# Recognition of a Helical Surface on FliJ by a Minibinder

The target was FliJ from Alphaproteobacteria, a helical protein associated with flagellar export. The sequence used may represent only one domain.

Target sequence: MAKSLHTLIRLHQHRVDEKRRELGGMLAVVSDLERQAAALEDKIIKEQCIAKSSPDLAGILYGNFAAHSILRREQFAAAIREMEEKLVIAQGEIREEYRGLKGFELTQEARDLAVSLEQSRSEQAVLDEIGMNAHLQKKIKETL

Starting minibinder, 67 residues: SKADEKVVSVLEERFRDPDPKRLGRYVKLIRSGLLPRKGIRELIKRAKKYPAKEVKDFIKALEEILR

This is the structural model for those sequences.
């Protein structure tokens, strides 16, 4: 019984660690996408400044850049949204695994306490018996 | 673990330019078990280096989880 519960705790601990690893990977992907989107916004600002400084030449070049940048901005936004939806699903999955693990751990702690209390009762019973025997030996010597 | 260290490092990168919506998402994930208690304490330790109000609010939320 105790071996079976310990095995379940170890199995579920491993599953929780695996889910944490997956979530960490998803968070890293979202972080990288957000960094790339921020870099694109910085580049858009810089190209706007250049276009203002040289209006005739910049008109043709900026038009092509702006059209491409709008498409890229939307691509990053869509990828981030998709990853955020996956994070919500993964959040539910790890919550379930973590709740299960916590339940098994609390059960094992209760069993360990019960075993410890039984050992203390047994040790006290032995100590009481030793004391009683010593008292009886003293009393026997006194009647002699 | 190595996976817990990677999660903490990814989250820490966001303290330099903190966004309340993003940090709120992280709090929800941590409540769901993203990090063990030890990892949450390490994240709080790292977050204390950053003065932003949003990071201070994030620390308070994590301390509540540990309570």
């Amino acid at each position: 019984m105790a071996k079976s519960l310990h095995t379940l705790i170890r199995l579920h601990q491993h599953r929780v660690d695996e889910k944490r690893r997956e979530l960490g990977g998803m968070l890293a992907v979202v972080s990288d996408l957000e960094r790339q989107a921020a870099a694109l916004e910085d580049k858009i600002i810089k190209e706007q400044c250049i276009a203002k400084s040289s209006p005739d030449l910049a008109g043709i070049l900026y038009g092509n850049f702006a059209a491409h940048s709008i498409l890229r901005r939307e691509q990053f936004a869509a990828a981030i949204r998709e990853m955020e939806e996956k994070l919500v699903i993964a959040q539910g999955e790890i919550r379930e695994e973590y709740r299960g693990l916590k339940g098994f751990e609390l059960t094992q702690e209760a069993r360990d306490l019960a075993v410890s209390l039984e050992q203390s009762r047994s040790e006290q019973a032995v100590l009481d018996e030793i004391g009683m025997n010593a008292h009886l030996q003293k009393k026997i010597k006194e009647t002699l | 673990s190595k996976a817990d260290e990677k999660v903490v490092s990814v989250l820490e990168e966001r303290f330099r330019d903190p966004d309340p919506k993003r940090l709120g998402r992280y709090v929800k994930l941590i409540r769901s078990g993203l990090l063990p208690r030890k990892g949450i304490r390490e994240l709080i330790k790292r977050a204390k280096k950053y003065p932003a109000k949003e990071v201070k609010d994030f620390i308070k939320a994590l301390e509540e989880i540990l309570r």

The site lay along the target's helices, in the stretches from R20 to R35 and from I80 to Y98. It mixed nonpolar residues, including L23, L27, A28, L87 and I94, with polar and charged ones such as R20, S31, E34, E84, Q91 and R95.

All structures and outcomes here were computed rather than measured, and real binding may differ. Each step made substitutions in the baseline, the best binder up to that point, and was compared with it.

## 1. R14L and R22E

The first step replaced binder arginines with leucine in helix 1 (R14L) and glutamate in helix 2 (R22E). Neither arginine had assignable contacts, because the starting design could not be placed reliably on FliJ.

The variant ranked worse and was set aside. Its placement was also uncertain, leaving no structural explanation.

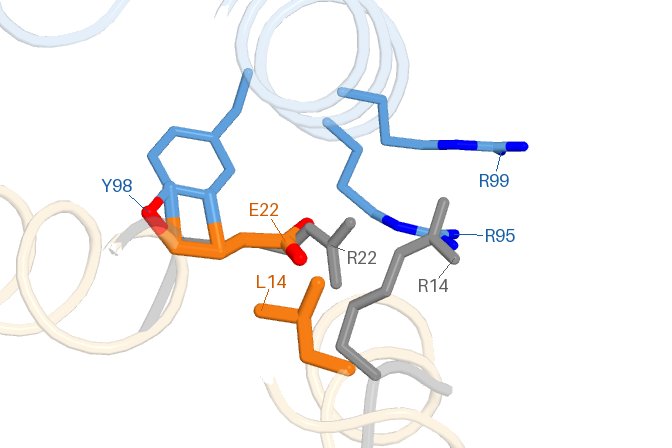
R14L and R22E near target R95, Y98 and R99, with the old binder overlaid on the new pose, old side chains in gray, new ones in orange and target residues in blue. Each close-up shows one of several predicted models, with close polar atoms joined by dashes; a bond that most other predictions lack is treated as absent in the text.

## 2. K28Y

In binder helix 2, K28Y exchanged a flexible lysine, with no established partner, for an aromatic ring.

The calculation disfavored the change, and the starting design remained the baseline. No dependable binding mode emerged to show why.

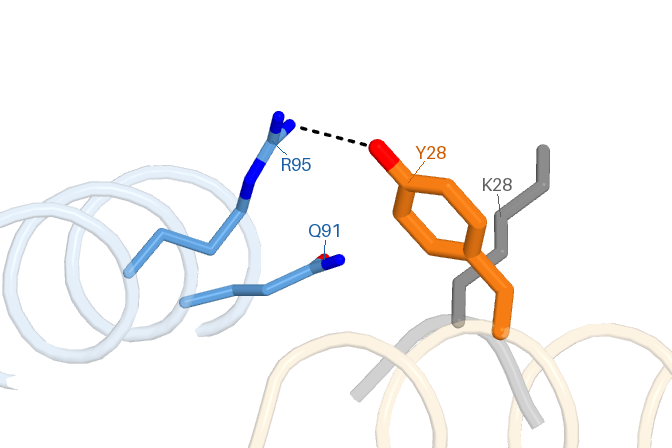
K28Y beside target Q91 and R95.

## 3. A3S and R14Q

Both substitutions fell in binder helix 1, whose contacts were still undefined. A3S added a hydroxyl, and R14Q replaced a positive charge with a neutral amide.

The pair ranked far better and became the baseline. The binder now had a defined pose, with its S3 resting against target R21 and its Q14 grazing target S31 and E34. Removing an arginine near target R35 may have relieved repulsion, but neither substitution was tested alone.

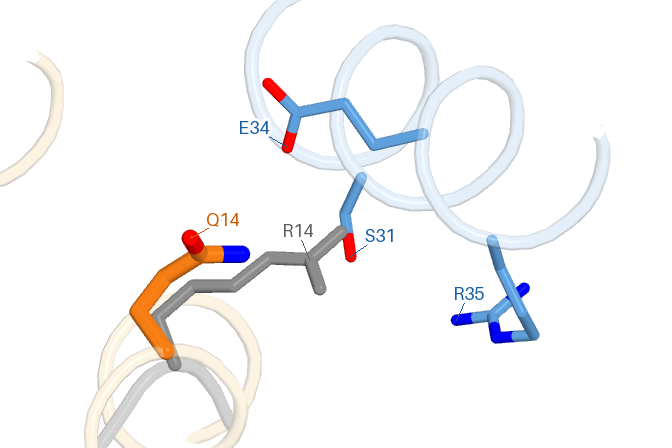
R14Q with target S31, E34 and R35.

## 4. P36Y

Binder P36, in the loop after helix 2, lay against target R20. P36Y replaced its compact ring with a large phenolic side chain.

The substitution was predicted to be severely damaging and was dropped. The binder no longer had a reliable placement. Proline restricts the backbone, so tyrosine may have loosened the loop or fitted poorly beside the arginine.

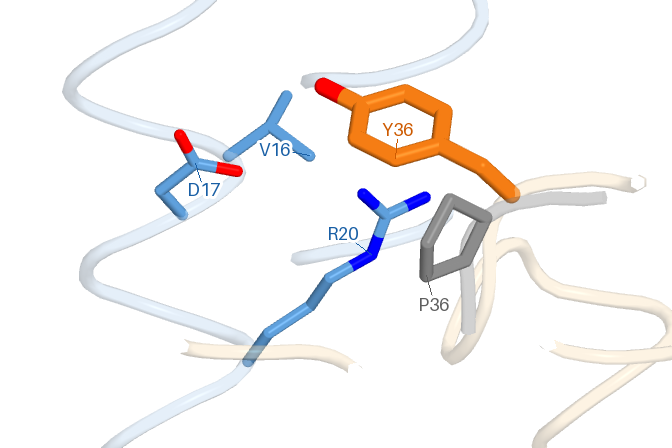
P36Y near target V16, D17 and R20.

## 5. V10H

V10H put histidine into binder helix 1, where valine had nestled against target L27 and A28.

The modelled interface deteriorated sharply, so valine stayed. The variant's orientation was unresolved. A larger, polar imidazole probably suited this hydrophobic patch poorly, since nonpolar side chains cannot replace the hydrogen bonds it loses on leaving water.

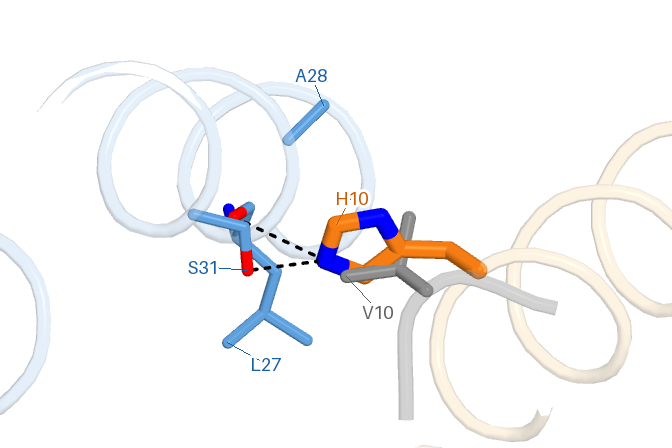
V10H with target L27, A28 and S31.

## 6. Y26L and L34F

Y26L altered a binder helix 2 residue that leaned on target L27. L34F enlarged a loop leucine that contacted target L23 and L27 and hydrogen-bonded through its backbone to target R20.

The combination was far inferior by the score and was discarded. No trustworthy pose remained. Phenylalanine may have matched the target leucines less well than a branched side chain did, although Y26L could also have been responsible.

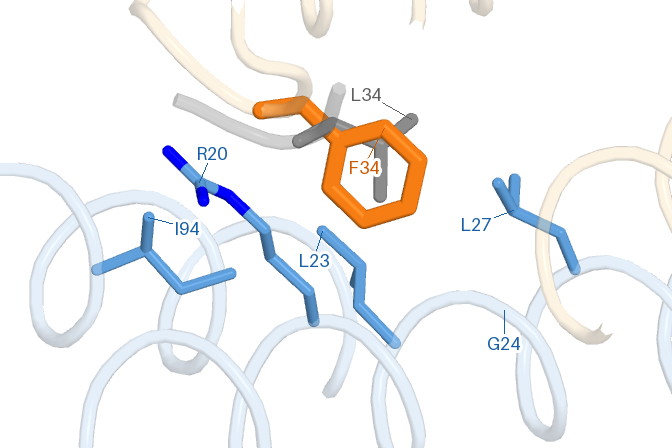
L34F among target R20, L23, G24, L27 and I94.

## 7. S32R, L34F and P36D

This step combined S32R in binder helix 2 with L34F and P36D in the loop. The serine had hydrogen-bonded to target Q91 and lain against R95. The leucine had met target R20, L23 and L27, and the proline target R20.

The calculation strongly disfavored the set, and the baseline stood. New contacts could not be assigned. An arginine near target R95 might have caused crowding and repulsion, but its effect was inseparable from the loop changes.

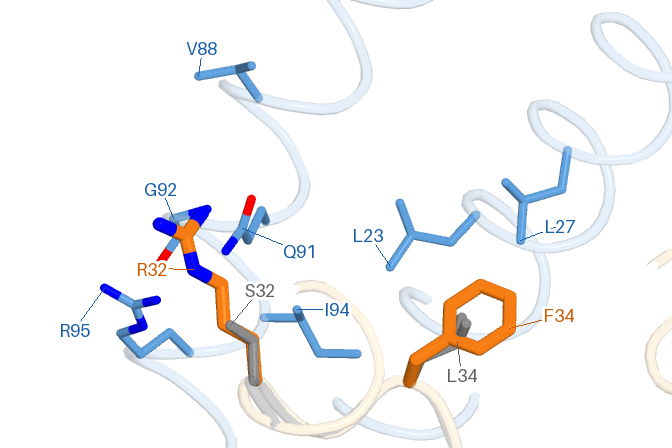
L34F and S32R, with the variant overlaid on the earlier pose, near target L23, L27, Q91, I94 and R95.

## 8. L34Y

L34Y changed only the binder's loop leucine, which covered target L23 and L27 while its backbone engaged target R20.

This variant ranked far worse, and leucine was retained. The single substitution was enough to make the pose uncertain. Tyrosine and the earlier phenylalanine share a broad, rigid ring, suggesting a mismatch of shape, perhaps aggravated here by the hydroxyl.

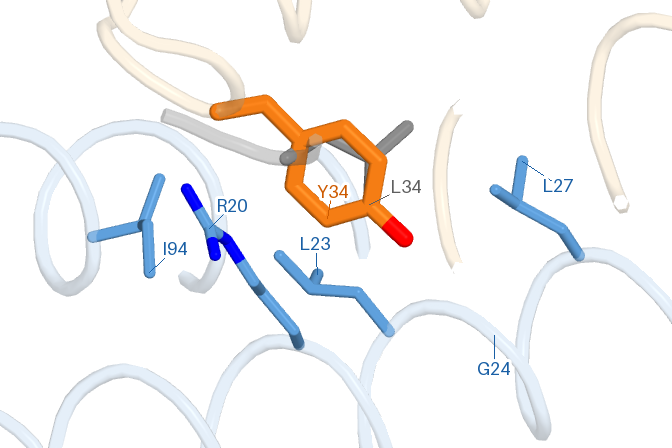
L34Y among target R20, L23, G24, L27 and I94.

## 9. K28Q and S32A

In binder helix 2, K28Q neutralized a lysine that brushed target Q91. S32A removed the hydroxyl from the serine that hydrogen-bonded to Q91 and adjoined target R95.

The result was inferior by the score and was not kept. Binder Q28 lightly contacted target Q91 and R95, while binder A32 sat against both and formed a main-chain hydrogen bond with the R95 backbone. These contacts may not have repaid the lost bond to Q91, though K28Q could have contributed.

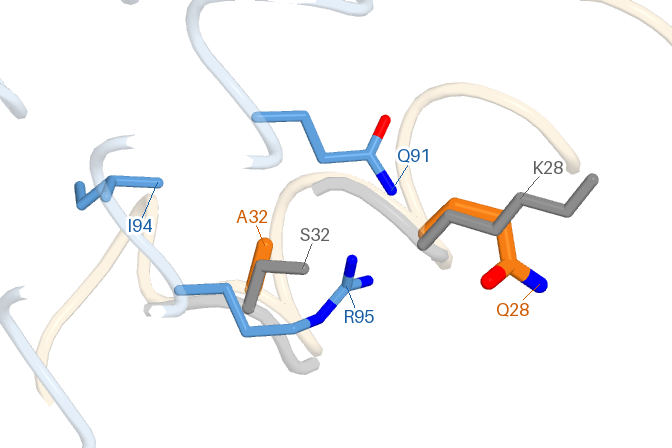
S32A and K28Q beside target Q91, I94 and R95.

## 10. R22L and P36S

Binder R22, in helix 2, formed a salt bridge with target E34, and binder P36 rested on target R20. R22L made the former nonpolar, while P36S made the latter more flexible.

Together they were predicted to be highly damaging, leaving the baseline unchanged. The complex became ill-defined. Loss of the charge pair, loosening of the loop, or both could account for this.

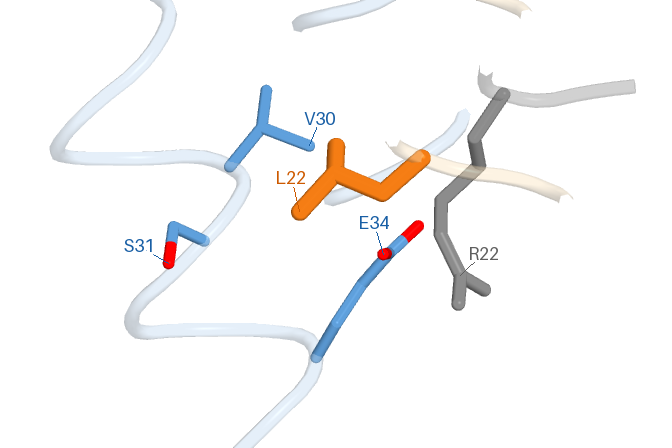
R22L near target V30, S31 and E34.

## 11. V7T

V7T exchanged a methyl group for a hydroxyl in binder helix 1. The valine had made only glancing contact with target R20, G24 and L27.

The calculation strongly favored threonine, which entered the baseline. Binder T7 skimmed target G24 and L27 without a new hydrogen bond to the target, so the contacts did not explain the gain. A polar group of similar size may simply have suited this loosely packed position.

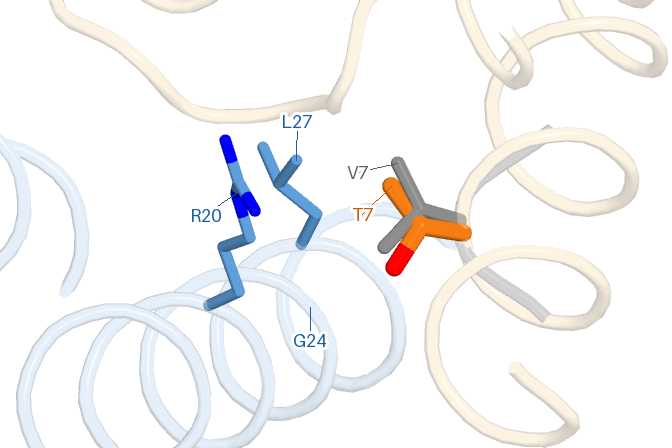
V7T with target R20, G24 and L27.

## 12. E13K and L35P

E13K reversed the charge of a binder helix 1 glutamate that hydrogen-bonded to target S31 and formed a salt bridge with target R35. L35P altered a loop residue in marginal contact with target R20.

The pair ranked far worse and was abandoned. The binder adopted a different pose, in which its K13 had no persistent partner and its P35 met target K43, E47 and F65. Repulsion from target R35 or a reshaped loop may have destabilized the earlier arrangement.

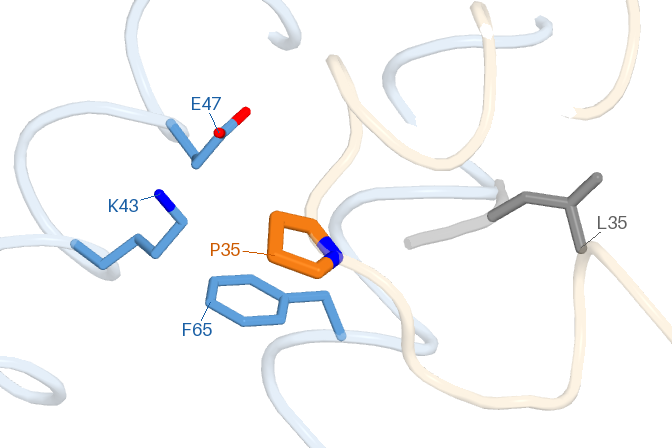
L35P near target K43, E47 and F65, with the old binder overlaid on the new pose.

## 13. K6A and P36V

K6A shortened a binder helix 1 lysine that had no consistent target contact. P36V replaced the loop proline lying against target R20.

The modelled interface deteriorated greatly, and neither substitution was carried forward. Binder V36 only grazed target R20, and binder L34 lost its backbone hydrogen bond to that arginine. Meanwhile, target Q91 gained a backbone hydrogen bond with binder K28 and packing from binder S32. Proline may therefore have held the loop in position for R20, although an effect of K6A was not excluded.

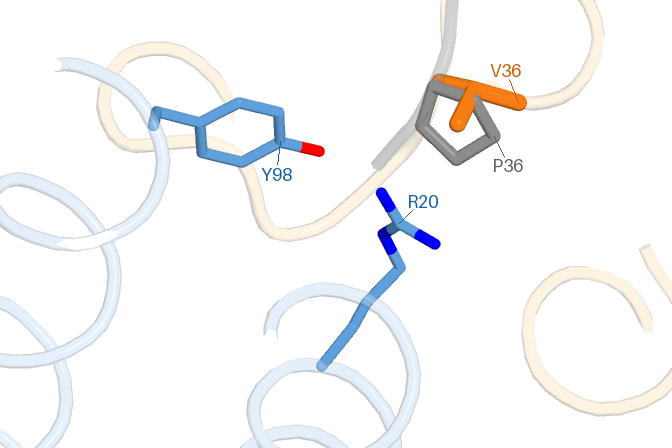
P36V with target R20 and Y98.

## 14. E13S, R22N and P36D

E13S shortened the binder's partner for target S31 and R35. R22N replaced the arginine that lay along target E34 and paired with its charge, and P36D replaced the proline at target R20.

The variant was far inferior by the score, so the baseline held. It lacked a credible pose. Removing salt bridges from both helices was a plausible cause, confounded by the loss of proline.

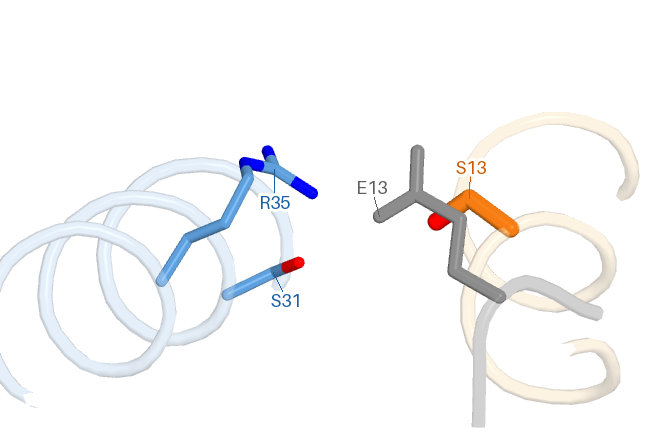
E13S beside target S31 and R35.

## 15. S32Y

S32Y kept a hydroxyl but moved it to the end of an aromatic ring. The binder's serine had hydrogen-bonded to target Q91 while fitting against target R95.

The change was strongly disfavored by the calculation, and serine stayed. The binder could not be positioned with confidence. Tyrosine was probably too long to reproduce the serine's close approach.

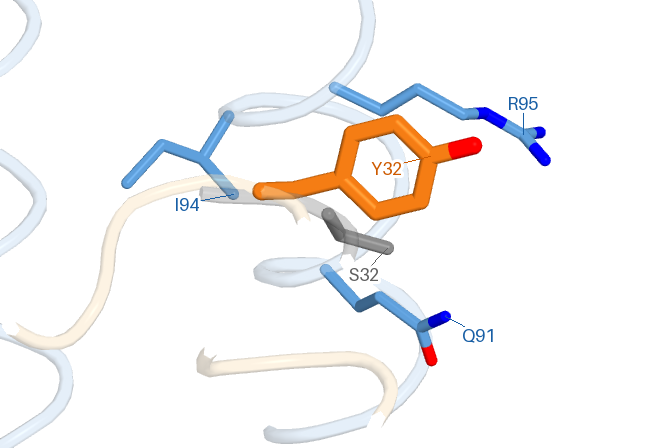
S32Y near target Q91, I94 and R95.

## 16. D4N, S32M and L35V

D4N in binder helix 1 and L35V in the loop altered residues that just reached target R20. S32M placed a long, nonpolar side chain where serine had met target Q91 and R95.

This set ranked far worse and was not adopted. Its contacts were indeterminate. The result was consistent with limited room at binder position 32, without isolating that cause.

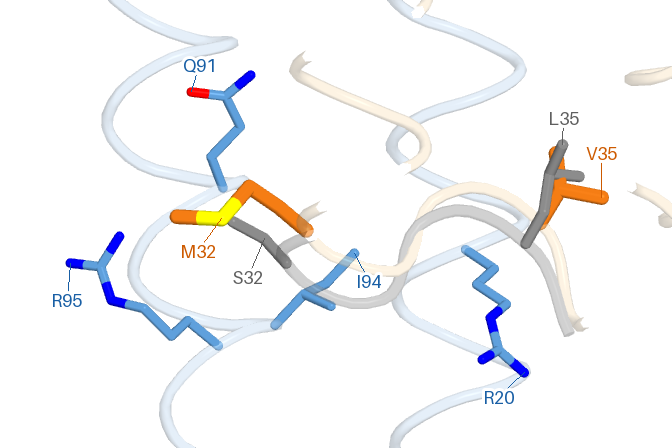
S32M and L35V with target R20, Q91, I94 and R95.

## 17. K21R, R25Q and K28N

K21R, R25Q and K28N all fell in binder helix 2. There, K21 had no lasting target contact, R25 formed salt bridges with target E34 and E84, and K28 lightly touched target Q91.

The combination was predicted to be advantageous and became the baseline. Binder R21 still lacked a steady partner, binder Q25 brushed target L87, and binder N28 made a backbone hydrogen bond to target Q91. Elsewhere, binder R22 gained a salt bridge with target E84, and binder Y26 lost its packing against target L27. R22 may have compensated for the departed arginine by serving both glutamates, but no single substitution could be credited.

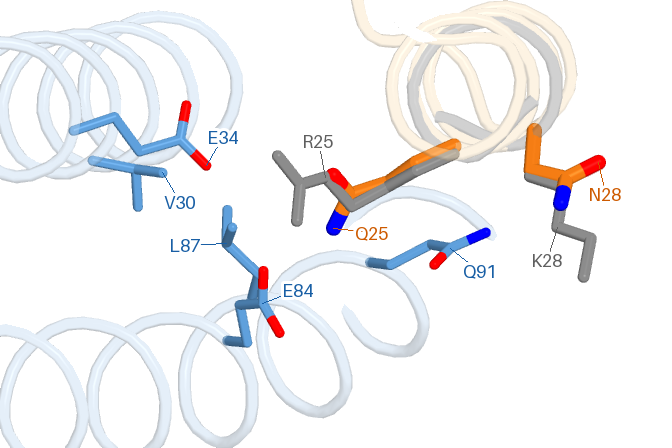
R25Q and K28N with target V30, E34, E84, L87 and Q91.

## 18. S32L

S32L introduced a branched hydrocarbon in place of the binder serine that bonded to target Q91 and abutted target R95.

The modelled interface deteriorated severely, and the baseline was kept. No well-defined pose survived. Leucine both added bulk and removed the hydroxyl, supporting the inference that this position suited a small polar residue.

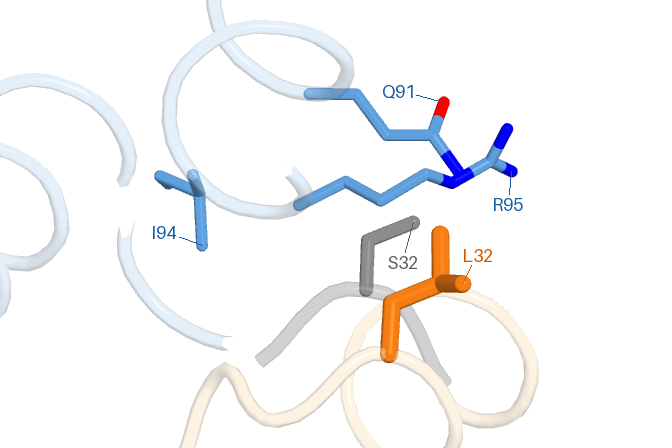
S32L beside target Q91, I94 and R95.

## The resulting design and the target's preferences

The best design came from step 17 and carried A3S, T7 from V7T, R14Q, K21R, R25Q and K28N. It ranked far better than the start and had a confidently predicted interface.

Final sequence: SKSDEKTVSVLEEQFRDPDPRRLGQYVNLIRSGLLPRKGIRELIKRAKKYPAKEVKDFIKALEEILR

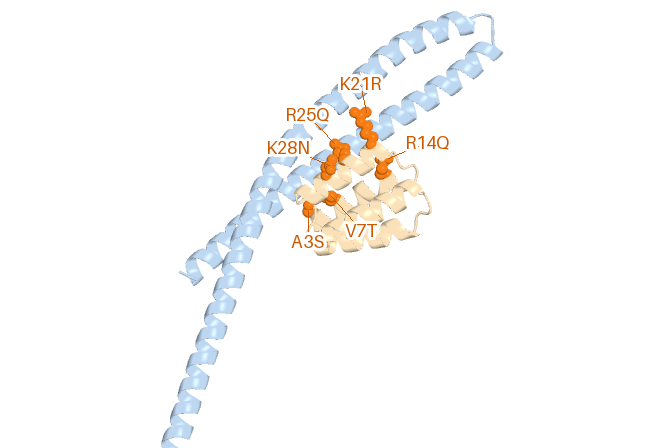
The final complex, with the target in pale blue, the binder in pale orange and side chains that differ from the start as orange spheres.

The predictions favored an aliphatic center, with binder V10 on target L27 and A28, binder L34 on target L23 and L27, and binder L29, never varied, on target L27 and Q91. Small hydroxyl-bearing residues suited the start of helix 1, where S3 met target R21 and T7 met target G24. Complementary charges flanked this center: binder E13 paired with target R35, and binder R22 with target E34 and E84.

Binder S32 and N28 hydrogen-bonded to target Q91, while the binder's loop held target R20 through the backbones of G33 and L34 and the ring of P36. Neutral amides at binder positions 14, 25 and 28 belonged to favored combinations, though their separate value remained unknown.

The clearest binder changes to avoid, according to the predictions, were bulky residues at position 32, histidine at 10, and tyrosine at 34 or 36. Combined substitutions also argued, less directly, for keeping the charges at 13 and 22, leucine rather than phenylalanine at 34, and proline at 36.